Client: My site is a chemical compromise. Greasy side chains on the target's helices need covering, but histidines, a tyrosine and charged residues are mixed in with them, so a purely oily binder would leave polar groups unsatisfied and a purely polar one would waste the hydrophobic surface. The target is a BON domain-containing protein from Polaromonas, and the binder is a 94-residue minibinder.

The target sequence is: MPHGSAKQLEEEIAAATDHVLEWIVGIPRRQVQYSINNGWVTLTGRVGLHYKRLHAQEVVAKISGVKGVTNLIDVQPDKAVLS

The starting binder, our first parent sequence, is: NELLRRLERELERERVKLERKRLFAPLGFEFHGLERKYASKSPRIRKVSEFIKREMKRLNEEVEREDVDAEKVIEEAKRVIARFKELIAELERQ

Consultant: One caution first. Structures and outcomes here are all computed, and no measurement has confirmed the direction of any binding change. On the target, the greasy part centres on V20, W23, I24 and V59, with H19, H50, Y51, H55, E58 and K62 around it. The binder meets them with two helices.

Client: Suppose someone swapped in R22T + N60A, one mutation on each binder helix. Would that be an upgrade for binding?

Consultant: No, a predicted downgrade, so the parent sequence stays. In the parent, binder R22 forms a salt bridge with target E58, while the N60 side chain hydrogen-bonds to the backbone of target W23 and I24 and rests against I24. The candidate has no dependable modelled pose. A likely reason is that threonine carries no charge to pair with E58 and alanine's side chain cannot hydrogen-bond. The two changes can't be separated.

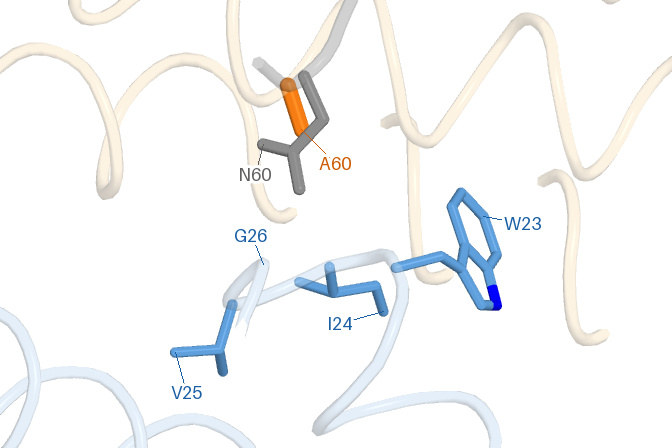
N60A modelled onto the parent's pose, near target W23, I24, V25 and G26, with the old side chain gray, the new one orange and the target's residues blue. The close-ups each come from a single predicted structure, whose polar contacts are dashed; the discussion ignores those that don't recur across predictions.

Client: Is binding to the target preserved, improved, or reduced following E10I + K21E + F29V, all on the first helix?

Consultant: Reduced, by prediction, and the parent is kept. There, E10 lies against target V81, K21 against Y51 and H55, and F29 covers V20, I24, V59 and K62. None of the replacements has a contact we can rely on. Valine is smaller than phenylalanine, so it probably covers less of that greasy patch, but the other two mutations may share the blame.

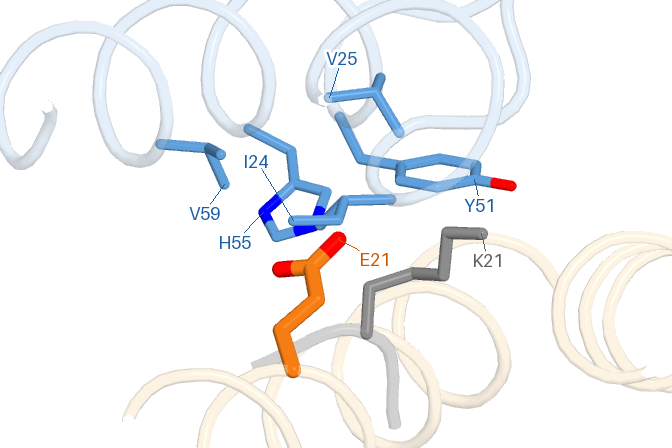
K21E modelled onto the parent's pose, near target I24, V25, Y51, H55 and V59.

Client: I'd be much obliged if you could tell me whether K21R + F29D improves the affinity of this binder for the target.

Consultant: No, the predicted affinity drops, and the parent doesn't change. Position 29 faces V20, I24 and V59 on the target, with K62 alongside. Aspartate could in principle attract K62, but a charged group is a poor match for the three hydrophobic neighbours, which may be what costs binding. K21R keeps the positive charge at 21, though its own effect is hidden. The new contacts are too uncertain to describe.

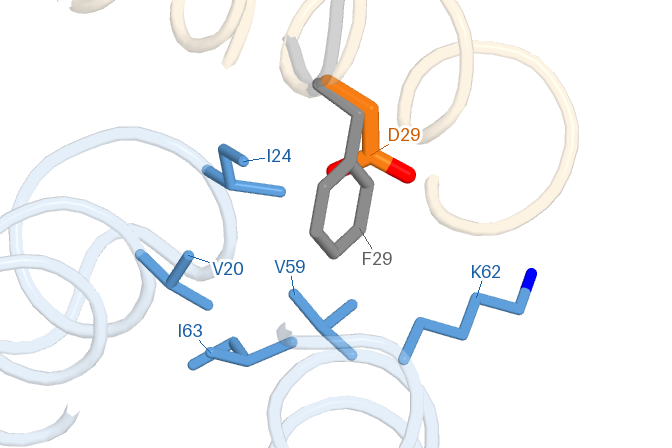
F29D modelled onto the parent's pose, near target V20, I24, V59, K62 and I63.

Client: Should I expect F31A + M56Q to leave binding to the target intact, or change it?

Consultant: Change it, for the worse, according to the predictions. The parent stays. Binder F31, on the first helix, and M56, on the second, both rest against target W23. Alanine is much smaller than phenylalanine, and glutamine is more polar than methionine, so W23 probably loses hydrophobic cover. That is inferred from the parent's contacts, since the candidate's pose is unreliable, and the pair was only tested together.

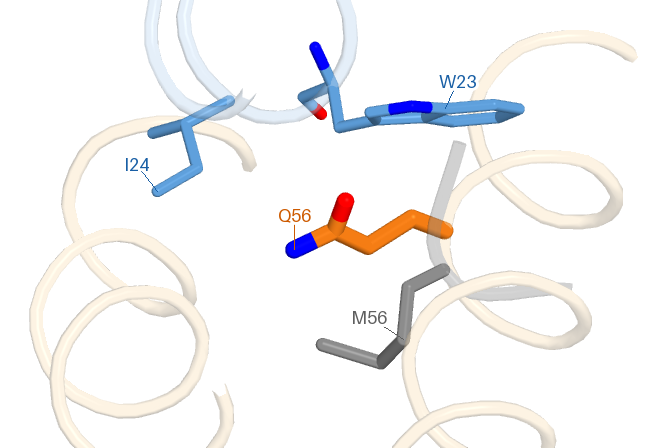
M56Q near target W23 and I24.

Client: Suppose someone swapped in E10K + F29H + R36K. Would that be an upgrade for binding?

Consultant: No, a downgrade is predicted, and the parent is retained. E10 touches target V81, F29 covers the V20, I24, V59 and K62 patch, and R36 only grazes target E12. Histidine is aromatic but smaller and more polar than phenylalanine, so it may suit the greasy patch less well. No trustworthy pose shows what the new side chains do, and the three effects remain tangled.

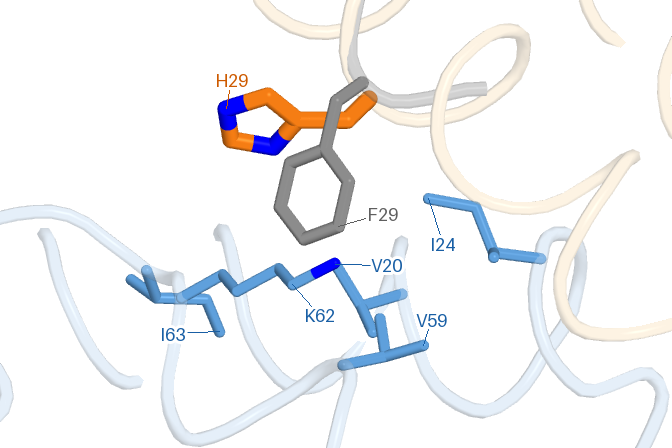
F29H modelled onto the parent's pose, near target V20, I24, V59, K62 and I63.

Client: Is binding to the target preserved, improved, or reduced following E14Q + E64P?

Consultant: Reduced, the models suggest, so the parent carries on. Binder E14 lies against target L49, H50 and Y51, and its side chain hydrogen-bonds to the backbone of Y51. E64, on the second helix, hydrogen-bonds to Y51 as well. Proline has no side-chain group for such a bond and tends to disrupt helices, which may explain the loss. Whether E14Q hurts by itself is unknown, and the candidate's contacts can't be read with confidence.

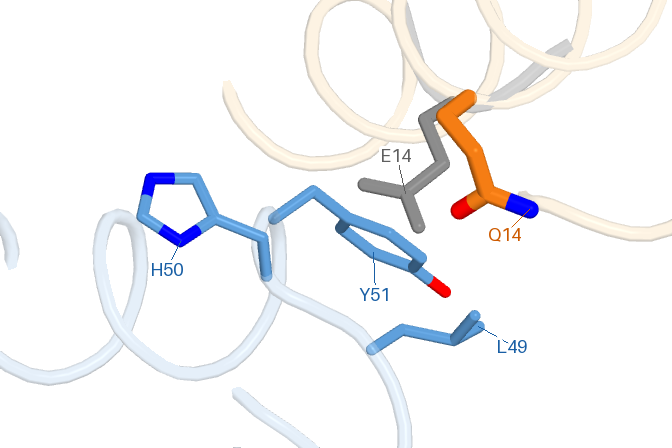
E14Q modelled onto the parent's pose, near target L49, H50 and Y51.

Client: I'd be much obliged if you could tell me whether R36K + K53F improves the affinity of this binder for the target.

Consultant: Yes, affinity is predicted to improve, and both mutations go into the new parent sequence. K53, on the second helix, was only at the edge of target H19. F53 lies against H19 and W23, and an aromatic ring plausibly suits those two aromatic neighbours better than a lysine does. K36 makes no steady contact. Elsewhere, K21 gives up Y51 but hydrogen-bonds to the backbone of I24, and E35 gains a hydrogen bond to H19.

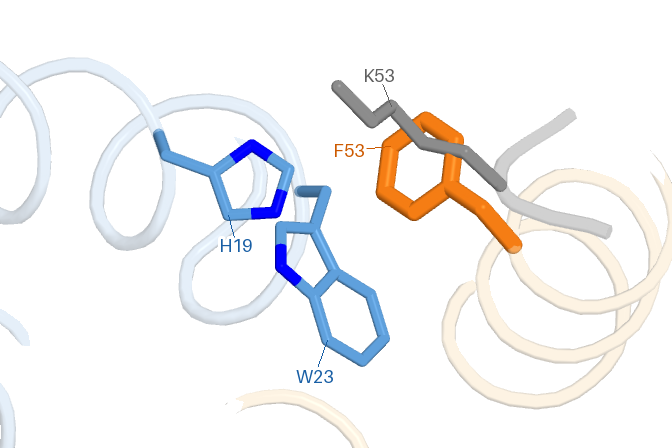
K53F near target H19 and W23.

Client: Should I expect R6K + E64S to leave binding to the target intact, or change it?

Consultant: Change it, for the worse, and by a large predicted margin. The parent is unchanged. R6 had a side-chain hydrogen bond to the backbone of target S83, and E64 had one to Y51. Serine is shorter than glutamate and uncharged, so it may fail to replace the second bond. Lysine keeps the positive charge at position 6, so the contacts don't really account for so big a drop, and no confident model of the candidate fills the gap.

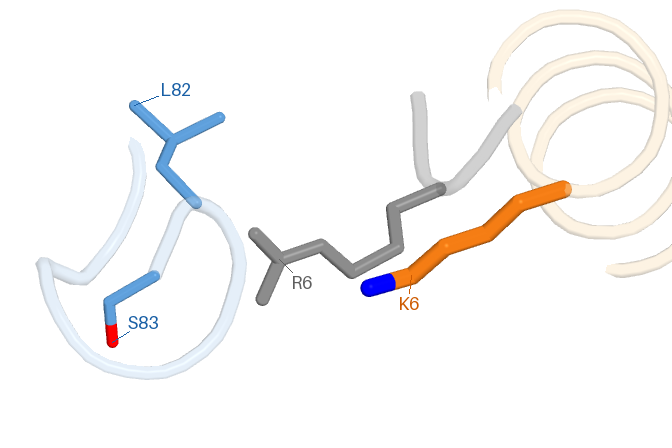
R6K modelled onto the parent's pose, near target L82 and S83.

Client: Suppose someone swapped in E10W alone. Would that be an upgrade for binding?

Consultant: No, a large downgrade in the predictions, and the parent holds. With a single mutation, the change belongs to position 10. Glutamate there rests against target V81, at the edge of the interface. Tryptophan is far bulkier, and perhaps the site can't accommodate it. The pose is too uncertain to show a clash, so size is only the likeliest explanation.

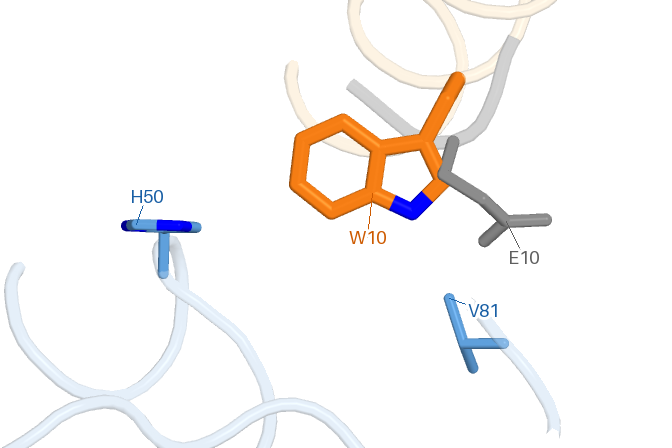
E10W modelled onto the parent's pose, near target H50 and V81.

Client: Is binding to the target preserved, improved, or reduced following H32Y, again a lone mutation?

Consultant: Improved, by prediction, and Y32 joins the parent sequence. H32, on the first helix, lay against target H19. Y32 keeps that contact and adds A16, probably because tyrosine is the larger aromatic side chain. Binder L18 also picks up a contact with target L54. As nothing else was changed, the predicted gain can be credited to this mutation.

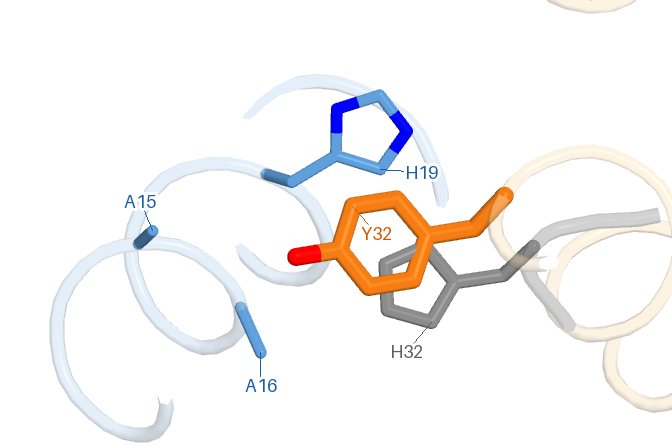
H32Y near target A15, A16 and H19.

Client: I'd be much obliged if you could tell me whether K21Q + K36M improves the affinity of this binder for the target.

Consultant: No, the predicted affinity is steady, and the candidate is not carried forward. Q21 still touches target H55 but loses lysine's hydrogen bond to the backbone of I24. M36 has no steady contact, where K36 merely grazed E12. N60 also loses its hydrogen bond to the backbone of W23. On those losses one might expect a decline, so the contacts don't explain why the ranking holds.

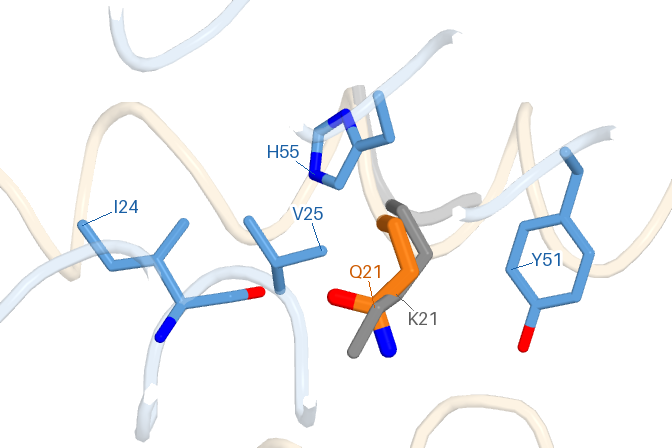
K21Q near target I24, V25, Y51 and H55.

Client: Should I expect R22K + F29Y + N60A to leave binding to the target intact, or change it?

Consultant: Change it, much for the worse in the computed ranking. The parent remains. It has R22 bridging to target E58, F29 against V20, V59, K62 and I63, and N60 bonded to the backbone of W23 and I24. Alanine cannot make N60's side-chain hydrogen bonds, which is one plausible cause. R22K preserves charge and F29Y preserves the ring, yet neither can be cleared, because the pose is unreliable and all three came together.

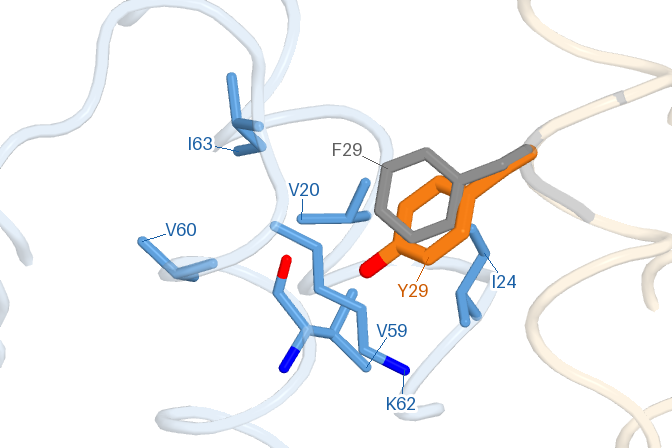
F29Y modelled onto the parent's pose, near target V20, I24, V59, V60, K62 and I63.

Client: Suppose someone swapped in L3E + F29L + S40G. Would that be an upgrade for binding?

Consultant: Yes, a large predicted upgrade, and all three mutations enter the parent sequence. L29 touches target I24, V59 and K62, giving up V20 and I63. Leucine is smaller than phenylalanine but still hydrophobic, so it plausibly suits this patch. Positions 3 and 40 have no steady target contact before or after. K36 gains a salt bridge with E12, while F31 loses W23. That mixed picture doesn't fully explain so large a gain, and no single mutation can claim it.

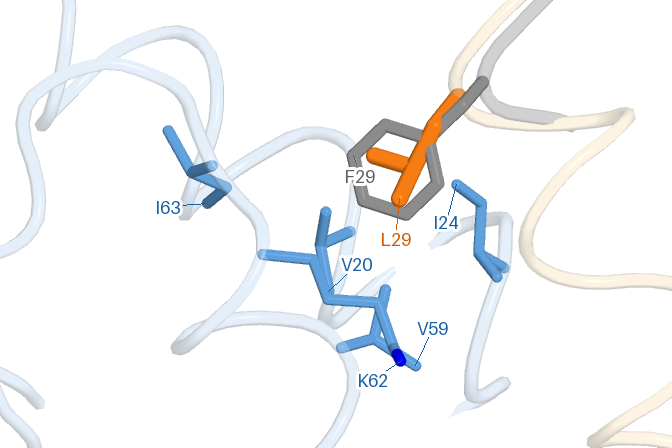
F29L near target V20, I24, V59, K62 and I63.

Client: Is binding to the target preserved, improved, or reduced following E14N + N60V?

Consultant: Sharply reduced, on the predictions, and the parent stands. E14 had been against target L49, H50 and Y51, with side-chain hydrogen bonds to the backbone of H50 and Y51, while N60 held the backbone of W23 and I24. In the candidate the binder adopts a different pose, and neither new residue keeps a steady contact. Valine's side chain cannot hydrogen-bond, which may contribute, but the share due to E14N is unknown.

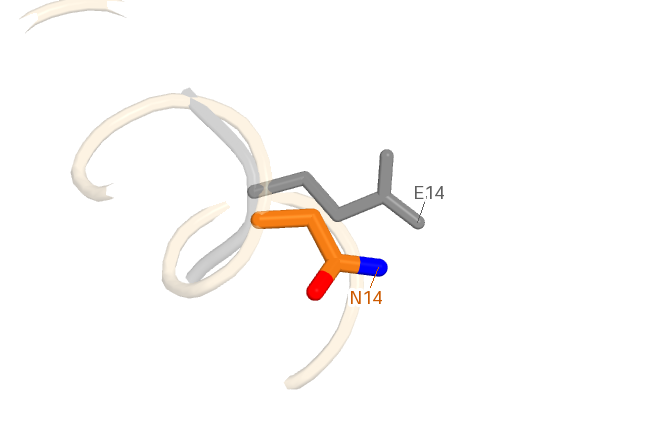
E14N, with the old binder laid onto the new pose; no target residue is close enough to be drawn.

Client: I'd be much obliged if you could tell me whether K21R + F53H improves the affinity of this binder for the target.

Consultant: No, affinity is predicted to drop a long way, so the parent is kept. K21 hydrogen-bonds to the backbone of target I24 and touches H55, and F53 rests against H19 and W23. Histidine is smaller and more polar than phenylalanine, so it may cover W23 less well. K21R might matter too, and without a dependable pose the two can't be told apart.

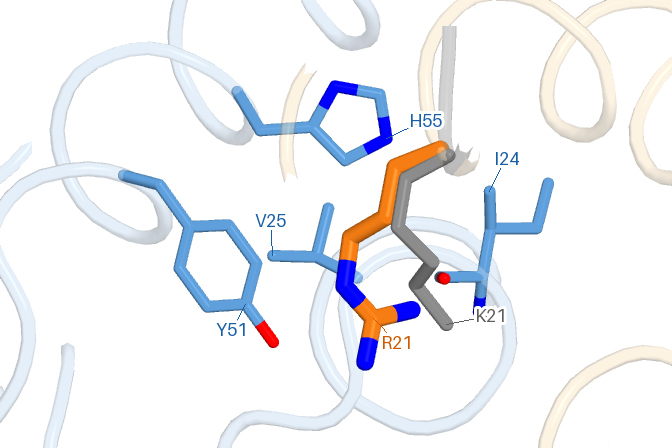
K21R modelled onto the parent's pose, near target I24, V25, Y51 and H55.

Client: Should I expect Y32W + F53I to leave binding to the target intact, or change it?

Consultant: Change it, for the worse, as computed, and the parent doesn't move. W32 reaches target A15 as well as A16 and H19, but the hydrogen bond from Y32's side chain to the backbone of A16 is gone. I53 keeps W23 and loses H19, though N60 gains contact with I24. The likeliest cost is that tryptophan lacks tyrosine's hydroxyl, but F53I could be equally responsible.

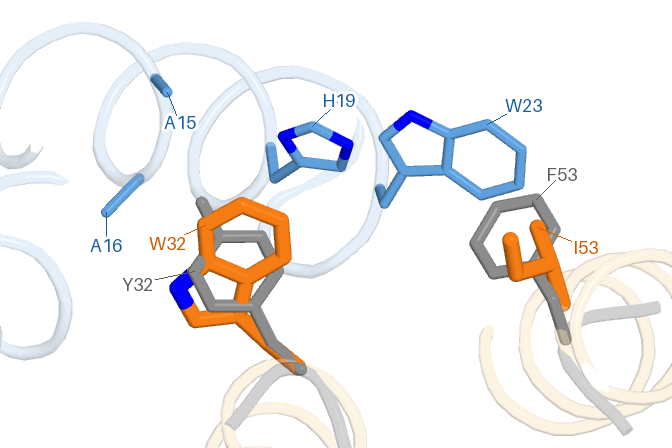
Y32W and F53I near target A15, A16, H19 and W23.

Client: Suppose someone swapped in K17P + K36R. Would that be an upgrade for binding?

Consultant: No, more of a wash in the predictions, and the parent continues without it. P17 still touches target Y51, as K17 did. R36 only skims E12, where K36 had a salt bridge. Against that, L7 and L11 come to rest against H50, and E10 hydrogen-bonds to it. Perhaps the gains around H50 offset the lost charge pairing.

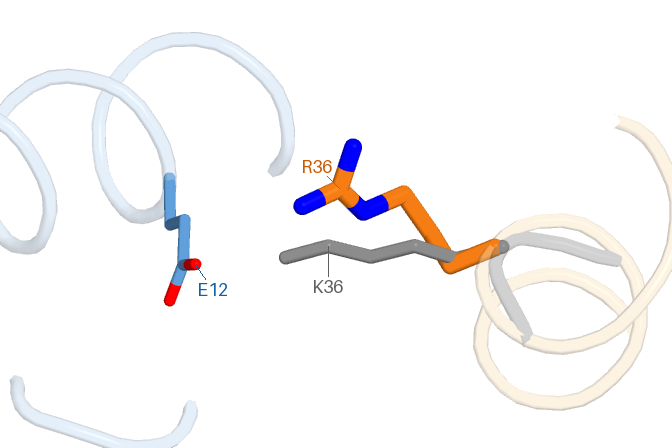
K36R near target E12.

Client: Is binding to the target preserved, improved, or reduced following K17V + V63L?

Consultant: Improved, by prediction, and both mutations are carried forward. V17 keeps the contact with target Y51, and L63 has no steady contact, just like V63. L11 now meets H50 and F24 meets W23, while K21 loses its hydrogen bond to the backbone of I24 and E64 loses its bond to Y51. Valine is hydrophobic, so it may sit more comfortably against Y51's ring than lysine, but the gain belongs to the pair.

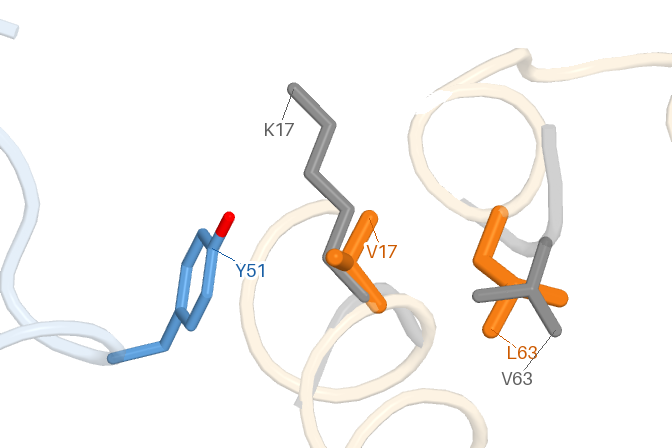
K17V and V63L near target Y51.

Client: I'd be much obliged if you could tell me whether E14K + L29N improves the affinity of this binder for the target.

Consultant: No, a large drop in affinity is predicted, and the parent is final as it stands. E14 touches L49, H50 and Y51 and bonds to the backbone of H50 and Y51; L29 covers I24, V59 and K62. Lysine reverses the charge at 14, and asparagine puts a polar group on a greasy patch. Either could be costly, and the candidate's unreliable pose doesn't say which matters more.

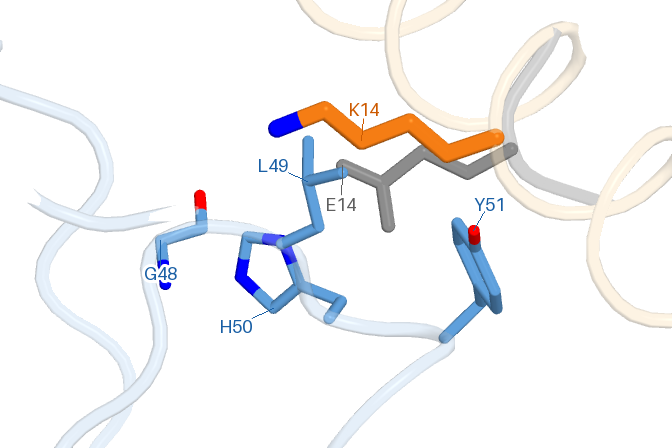
E14K modelled onto the parent's pose, near target G48, L49, H50 and Y51.

Client: So which sequence comes out best overall?

Consultant: The parent that includes K17V + V63L. It is predicted to bind far better than the starting design, with a confidently modelled interface, though real binding remains untested.

The best design is: NEELRRLERELERERVVLERKRLFAPLGLEFYGLEKKYAGKSPRIRKVSEFIFREMKRLNEELEREDVDAEKVIEEAKRVIARFKELIAELERQ

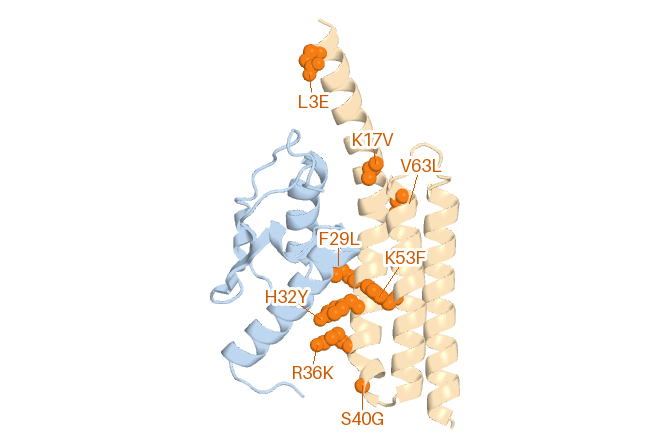
The whole final complex, with the target pale blue, the binder pale orange and the side chains that differ from the start shown as orange spheres.

Client: What does this target want from a binder, then?

Consultant: The predictions favor aromatic and hydrophobic cover over W23 and its neighbours. On the binder, F53 meets H19 and W23, with F24, F31 and M56 also against W23. Histidine or isoleucine at 53 appeared only in losing combinations. Position 32 favors tyrosine over histidine, the clearest single-mutation gain.

Position 29 wants a hydrophobic side chain. Leucine arrived with the largest gain, though in company, while valine, aspartate, histidine, tyrosine and asparagine all sat in losing sets.

Polar anchors matter too. Keep E14 by L49, H50 and Y51, R22 opposite E58, and N60 on the backbone of W23 and I24. Every candidate that changed one of them was predicted to lose, though always alongside another mutation.

Some positions look more forgiving. Valine at 17 came with a gain and proline with a wash, and K21Q and changes at 36 were tolerated in some combinations. Avoid tryptophan at 10, which was predicted to be very costly by itself. Above all, avoid putting polar or charged groups against the I24 and V59 patch, or trading away the side chains that bond to the target's backbone.